# Redesigning a minibinder for ribosomal protein uL22

The target is the bacterial large ribosomal subunit protein uL22.

Target sequence: MAFAVARARYLRIAPRKLRLVADLIRGKTVEEARTMLAYSLKRGAPLLSKVLESAVANAEYVATERNERIDSEEMLVTWITVDEGPTLRRFRPQPRGRATRIRKRSSHVELWLGEAVEAEEGAGVKATR

Starting binder: GIMEIDGFTVEIVPIEGEDPDEPYVRIIFRDEDGEVMAIASMPADDVSEEYIREVIERIKRYQ

Predicted starting complex, target first:
């Protein structure tokens, strides 16, 4: 079984917010994930869509290197994690007061695509992180 | 670069990303028979041997 992986760092969104979107696509096919992300109004959706498409590109590269055809839309998001990135502290000027401290959170994400296993020959659903 | 870890051949190749200030690499994982088992992409400064070993361990677990 071959895998395609994409990681992105320093996404400007809080990890808790991005995890809500990541949970929607975990275990879905690429086709389902694309649809869910395309119709989502969450800020995390376009960010994860970009990571998903990077992983799809890697999957097509695997197929090319193996001289195989794959149906990338039927591949599964077998694993996705969101980790906390650095928190940036900024001061925003105020017209009649002291600058207000603001926090800009960031996230790191890793997404794996795997091939669907025909007739339950693989038991990958129990892999934990 | 090219390295061997746990019987895998791991090749790291620069790729162009959307942000020219954040370069990305492609990492190609080949098993003992030369078969591509995984391809990963990520920022170049995100690559570590520890991560590469984690990927290999996951590949092995699902074979």
């Amino acid at each position: 079984m071959a895998f395609a992986v994409a990681r992105a760092r320093y996404l400007r969104i809080a990890p808790r917010k991005l995890r809500l979107v990541a949970d929607l696509i975990r275990g879905k096919t690429v086709e389902e994930a694309r649809t869910m992300l395309a119709y989502s109004l969450k800020r995390g959706a376009p960010l994860l869509s970009k990571v998903l498409e990077s992983a799809v590109a890697n999957a097509e590269y695997v197929a090319t290197e193996r001289n195989e055809r794959i149906d990338s839309e039927e591949m599964l998001v077998t694993w996705i994690t969101v980790d906390e990135g650095p928190t940036l502290r900024r001061f925003r000027p105020q017209p009649r007061g002291r600058a207000t401290r603001i926090r800009k959170r960031s996230s790191h994400v890793e997404l794996w695509l795997g091939e669907a296993v025909e007739a339950e020959e693989g038991a990958g659903v129990k892999a934990t992180r | 670069g090219i390295m061997e870890i746990d019987g895998f051949t791991v090749e790291i190749v620069p790729i162009e990303g959307e942000d020219p200030d954040e370069p990305y690499v492609r990492i190609i994982f080949r098993d003992e028979d030369g078969e591509v088992m995984a391809i990963a992409s990520m920022p170049a400064d995100d690559v570590s041997e520890e991560y590469i070993r984690e990927v290999i361990e996951r590949i092995k677990r699902y074979q």

All structures and binding effects here are computed, and would need experiments to confirm them.

1. Y62W scores below the starting design. In the binder's helix, Y62 rests against the target's F3 and G124, while tryptophan keeps only the F3 contact. The larger ring offers more surface in principle, but may fit this spot less well.

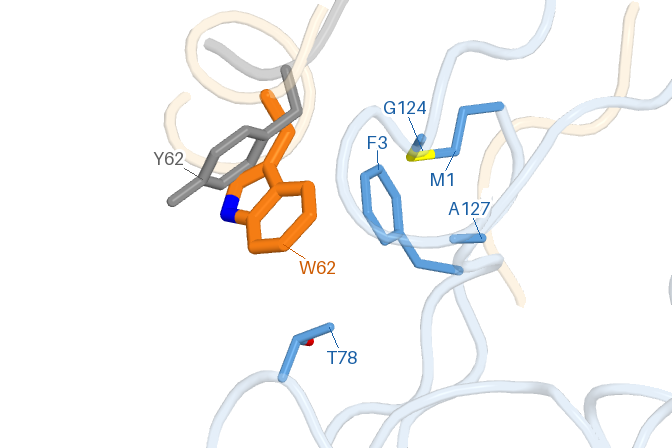
Y62W near target F3 and G124, with the old side chain in gray, the new one in orange and target residues in blue. Throughout, dashed lines are the polar contacts of just the one model drawn; the text goes by what most predictions agree on, which may be fewer bonds.

2. M37F+A38E is a far poorer predicted binder than the start. Both positions lie in the binder's fourth strand, where M37 makes a backbone hydrogen bond to target F3 and A38 touches the same residue. The variant cannot be placed reliably on the target, so its contacts are unknown. A charge beside the nonpolar F3 could be costly, but the two substitutions cannot be separated.

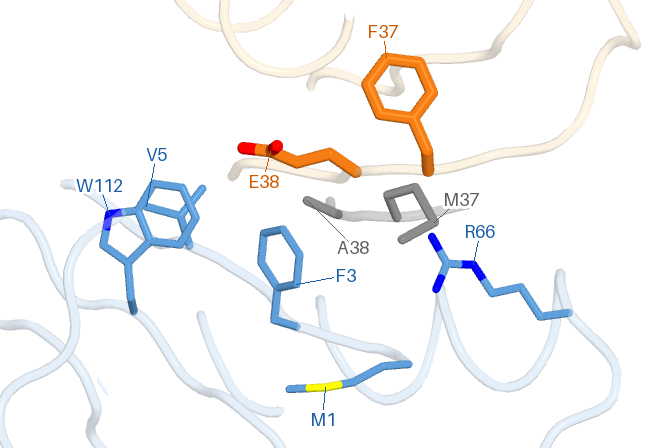
M37F+A38E with target F3, V5, R66 and W112.

3. Y62N also scores below the start. Asparagine in the helix still touches target F3 but loses G124, and a new contact between binder I28 and target Y61 does not compensate. With both a larger and a smaller replacement falling short, tyrosine's shape seems to suit this position.

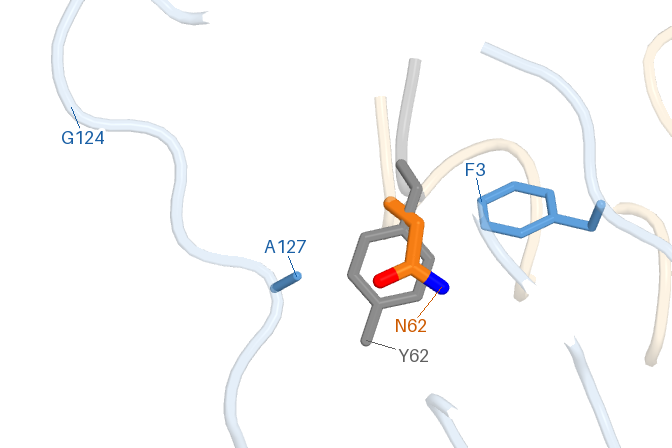
Y62N with target F3, G124 and A127.

4. I39A+Y51R scores above the start and becomes the best design so far. In the fourth strand, alanine keeps the backbone bonds to target F3 and V5 and the contact with N58, but no longer reaches Y61 or V62. In the helix, arginine gives up tyrosine's packing and hydrogen bond with target E110 and lies against R7, a like charge.

   Those changes look unfavorable, so the gain may arise nearby: binder R26 and S41 form hydrogen bonds to target N58 and S54, and binder I28 meets target Y61. Neither substitution can be credited alone, and both are carried forward.

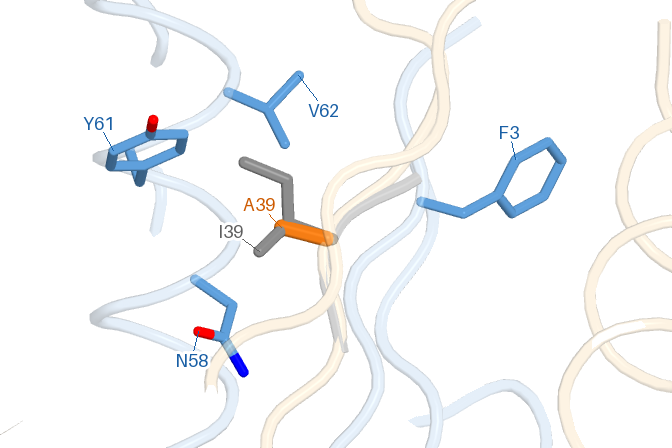
I39A with target F3, N58, Y61 and V62.

5. With M42K, the design falls far below the best design so far. Methionine in the fourth strand lies along target R7. Lysine does too, but brings a positive charge next to the arginine, and binder S41 loses its bond to target S54. Trading a nonpolar side chain for a charged one probably spoils this close contact.

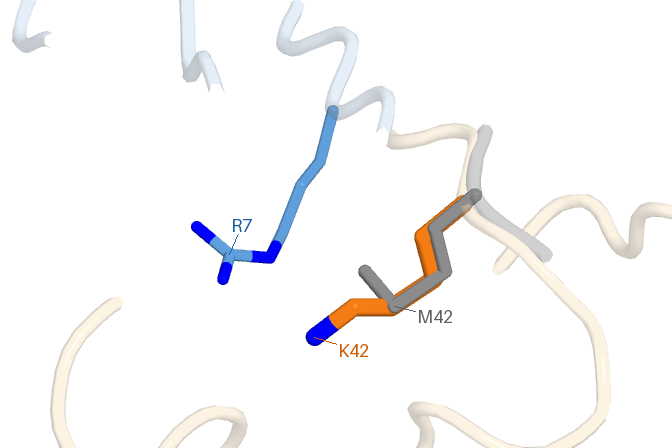
M42K beside target R7.

6. E18D scores about level with the best design so far and is not kept. This binder loop residue forms a salt bridge with target K50 as either glutamate or the shorter aspartate. Binder D46 also picks up a salt bridge to target R9, without evident benefit.

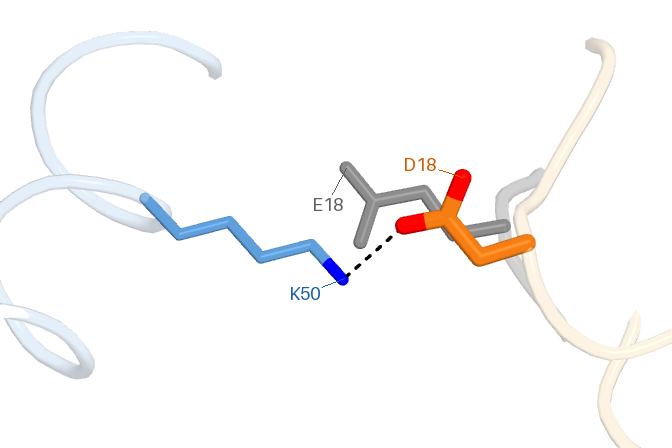
E18D beside target K50.

7. E18I+E35M makes little difference to predicted binding, and neither substitution stays. Both loop positions lose a salt bridge. Isoleucine replaces the one to target K50 with packing against K50, V51 and S54, while methionine simply rests on target R66. The bridges may contribute little, or the new nonpolar contact may offset their loss.

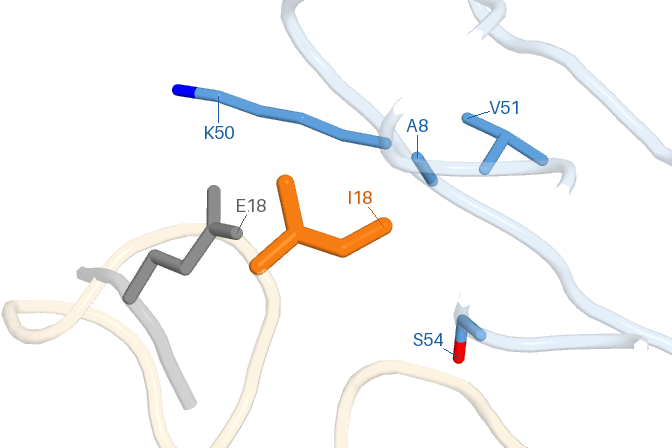
E18I with target K50, V51 and S54, the old binder overlaid on the new pose.

8. S41L+M42E scores far below the best design so far. Leucine keeps the fourth strand's backbone bonds to target V5 and R7 and touches A6, but cannot make serine's side-chain hydrogen bonds to S54 and N58. Glutamate forms a salt bridge with target R7, yet even this complementary charge does not rescue the pair. The lost hydrogen bonds, the lost methionine or both could be responsible.

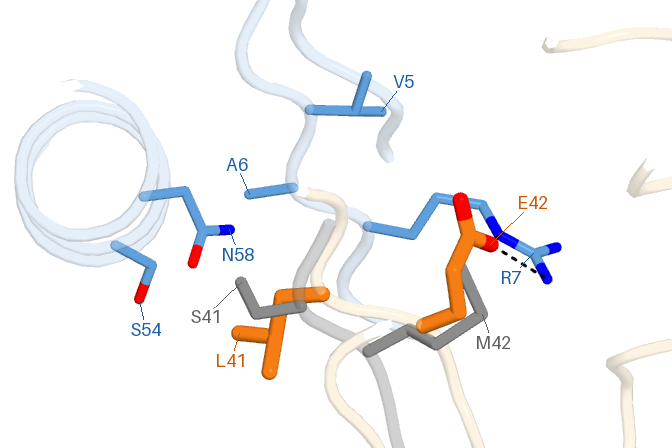
S41L+M42E with target V5, A6, R7, S54 and N58.

9. M37Q+A38L is about as good a predicted binder as the best design so far, and is set aside. Leucine extends the strand's reach from target F3 to V5 and W112. Glutamine only grazes target A2, F3 and R66, and the backbone bond from that position to F3 is gone. Extra nonpolar packing may be balancing weaker strand pairing.

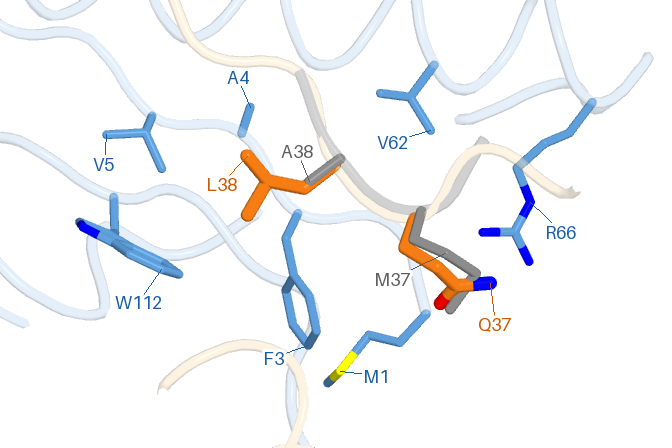
A38L+M37Q with target F3, V5, R66 and W112.

10. S41T yields a poorer predicted binder than the best design so far. Threonine retains the strand's backbone bonds and the hydrogen bond to target N58, but loses the one to target S54. Its extra methyl group may keep the hydroxyl from serving both partners.

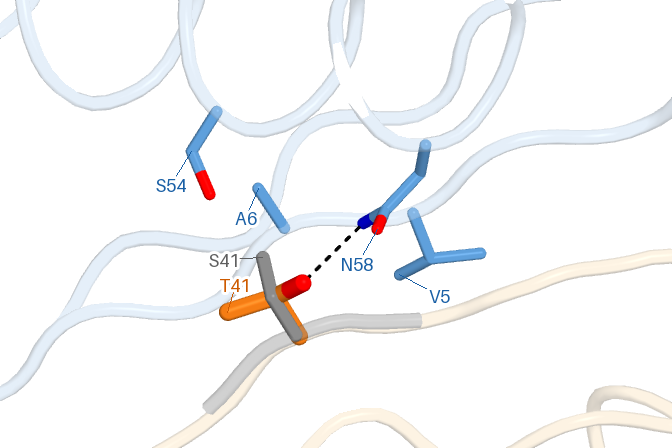
S41T with target V5, A6, S54 and N58.

11. A40N drops far below the best design so far. Alanine in the fourth strand sits against target V5, and asparagine keeps that contact, while binder D46 gains a salt bridge to target R9. The contacts do not explain so large a fall. One possibility is that a bigger, polar amide is poorly accommodated against valine.

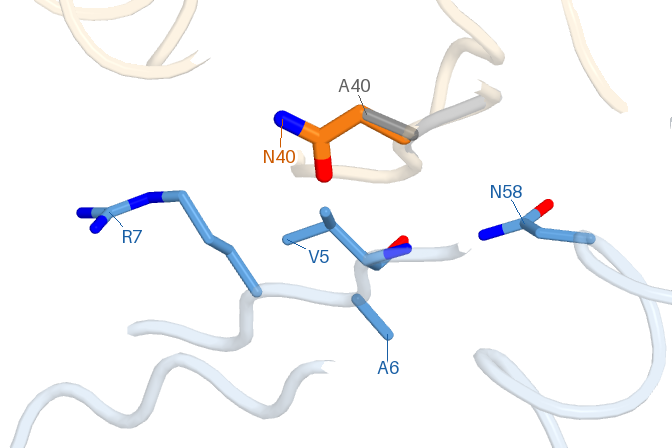
A40N with target V5, A6, R7 and N58.

12. V55Y is a better predicted binder and takes over as the best design so far. From the binder's helix, valine reaches only target W112. Tyrosine spans V5, E110 and W112 on the target's sheet and hydrogen bonds to E110, and binder I59 now meets W112 too. A broad ring with a polar tip appears well matched to this mixed surface. The gain comes even though binder S41 loses its bond to target S54.

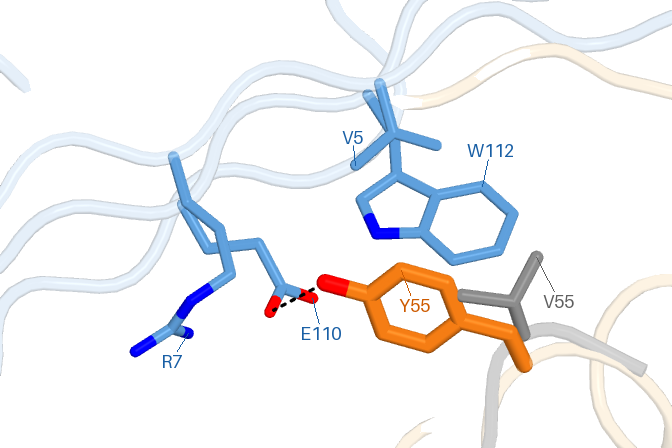
V55Y with target V5, R7, E110 and W112.

13. S41T, now made alongside Y55, scores about the same as the best design so far, so serine stays. Both residues make the backbone bonds to target V5 and R7 and the hydrogen bond to N58. The bond to target S54 is already absent, which may be why a substitution that hurt in design 10 now costs so little.

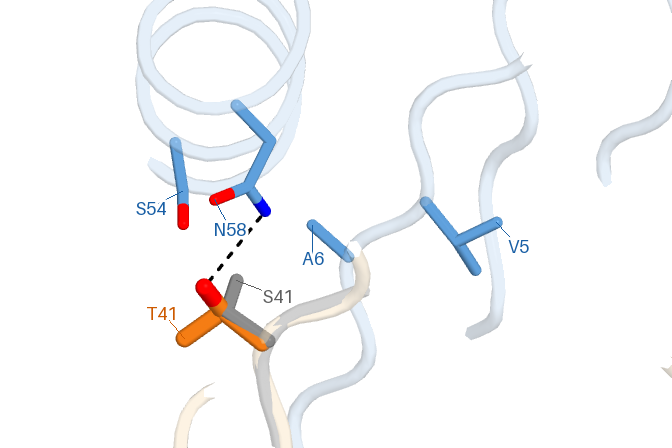
S41T in the Y55 background, with target V5, A6, S54 and N58.

14. R58Y leaves predicted binding essentially unchanged and is not adopted. The arginine in the binder's helix lies against target W79 and W112 and forms a salt bridge with E110. Tyrosine keeps W112 and trades the others for F3 and E118. Its helix neighbors Y55, I59 and Y62 each lose a contact, so the ring seems to redistribute packing more than add to it.

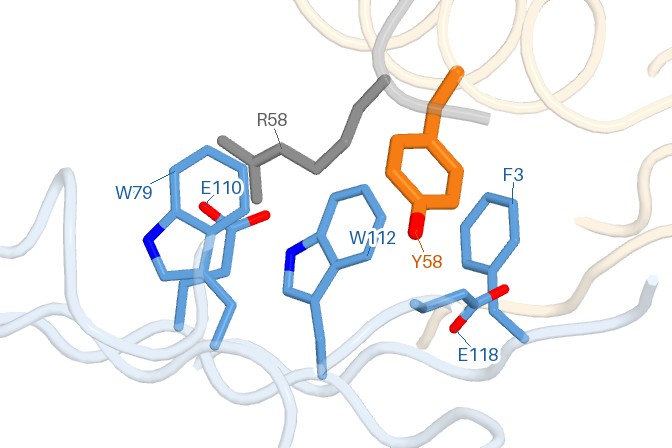
R58Y with target F3, W79, E110, W112 and E118.

15. A39P makes a much poorer predicted binder than the best design so far. Proline has no backbone NH to donate a hydrogen bond, and it tends to distort strands. It keeps the bond to target V5 and adds contact with target V62, but both it and binder M37 lose their backbone bonds to target F3. This end of the strand pairing probably comes undone.

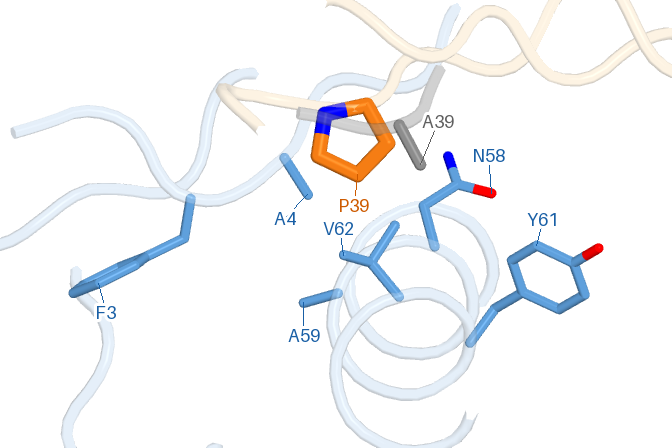
A39P with target F3, A4, N58, Y61 and V62.

16. A39V scores above the best design so far and replaces it. Valine preserves the backbone bonds to target F3 and V5 and the contact with N58, and it reaches Y61 and V62 on the target's helix, as the original isoleucine did. Its branched side chain also favors strands. These advantages apparently outweigh the loss of binder R26's bond to target N58 and of the contacts from binder I59 and Y62 to target F3.

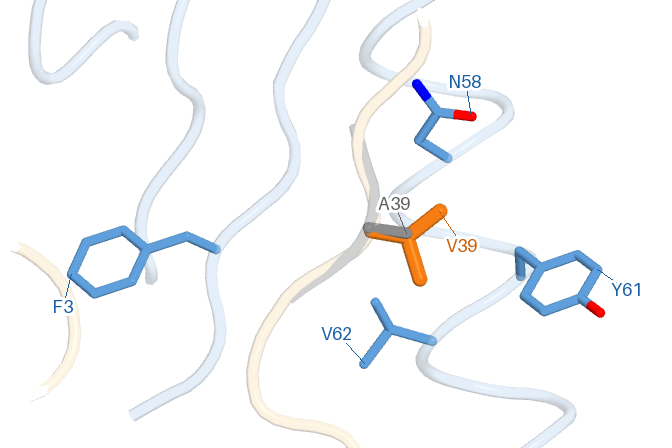
A39V with target F3, N58, Y61 and V62.

17. R51D+Q63N lands far below the best design so far. At this stage, R51 in the binder's helix rests on target R7 and forms a salt bridge with target E110. Aspartate makes a bridge to R7 instead, giving up the packing and the link to E110. At the binder's C terminus, asparagine keeps glutamine's hydrogen bond to the backbone of target M1, and elsewhere binder E22 loses its bridge to target R9. Losing the arginine's contacts is a plausible cause, though neither substitution is tested alone.

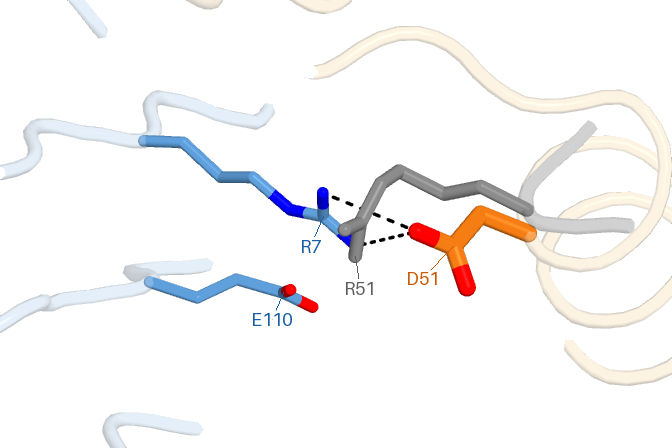
R51D with target R7 and E110.

18. E18Q scores roughly even with the best design so far and is not retained. By now this binder loop position has no stable contact with the target as either glutamate or glutamine, so removing its charge would be expected to matter little.

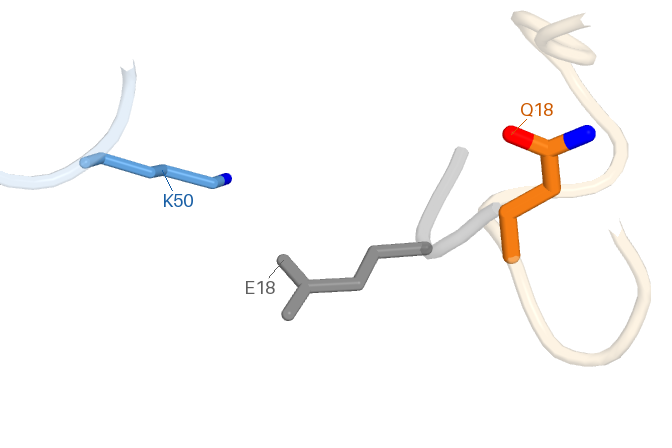
E18Q near target K50.

The best design overall is design 16, which differs from the start by I39V+Y51R+V55Y. It is a far better predicted binder than the starting design, and its interface is modelled with confidence.

Final binder: GIMEIDGFTVEIVPIEGEDPDEPYVRIIFRDEDGEVMAVASMPADDVSEERIREYIERIKRYQ

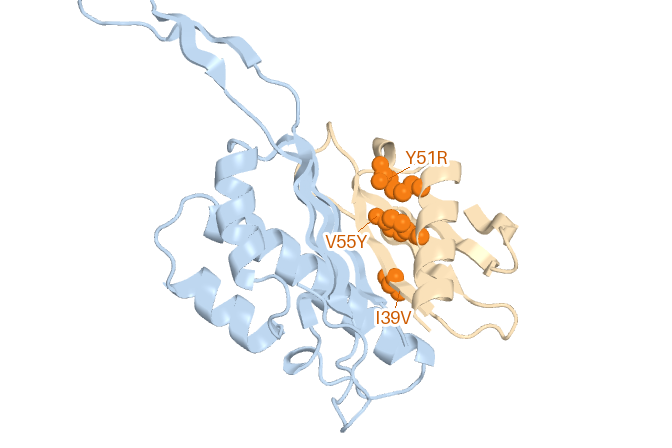
The final complex, with the target in pale blue, the binder in pale orange and the side chains that differ from the start as orange spheres.

The predictions favor a binder whose fourth strand pairs with the target's first, through backbone bonds from binder positions 37, 39 and 41 to target F3, V5 and R7. Along that strand, they favor valine at 39 to reach the target's helix, a small alanine at 40 against V5, a hydroxyl at 41 for N58, and methionine at 42 along R7.

In the binder's helix, the clearest preference is tyrosine at 55, covering target V5, E110 and W112. Arginine at 51 bridges to target E110, although its benefit is never isolated. Tyrosine at 62 beats both alternatives tried and ends up against target W79. Around the edges, acidic binder residues meet target R7, R9 and R66, while position 18 tolerates varied chemistry.

The substitutions to avoid, by these predictions, are proline at 39, asparagine at 40 and lysine at 42, along with the pairs M37F+A38E, S41L+M42E and R51D+Q63N. Two of those pairs add a salt bridge to target R7 and still score far lower, so an opposite charge appears to be no substitute for intact packing and hydrogen bonds.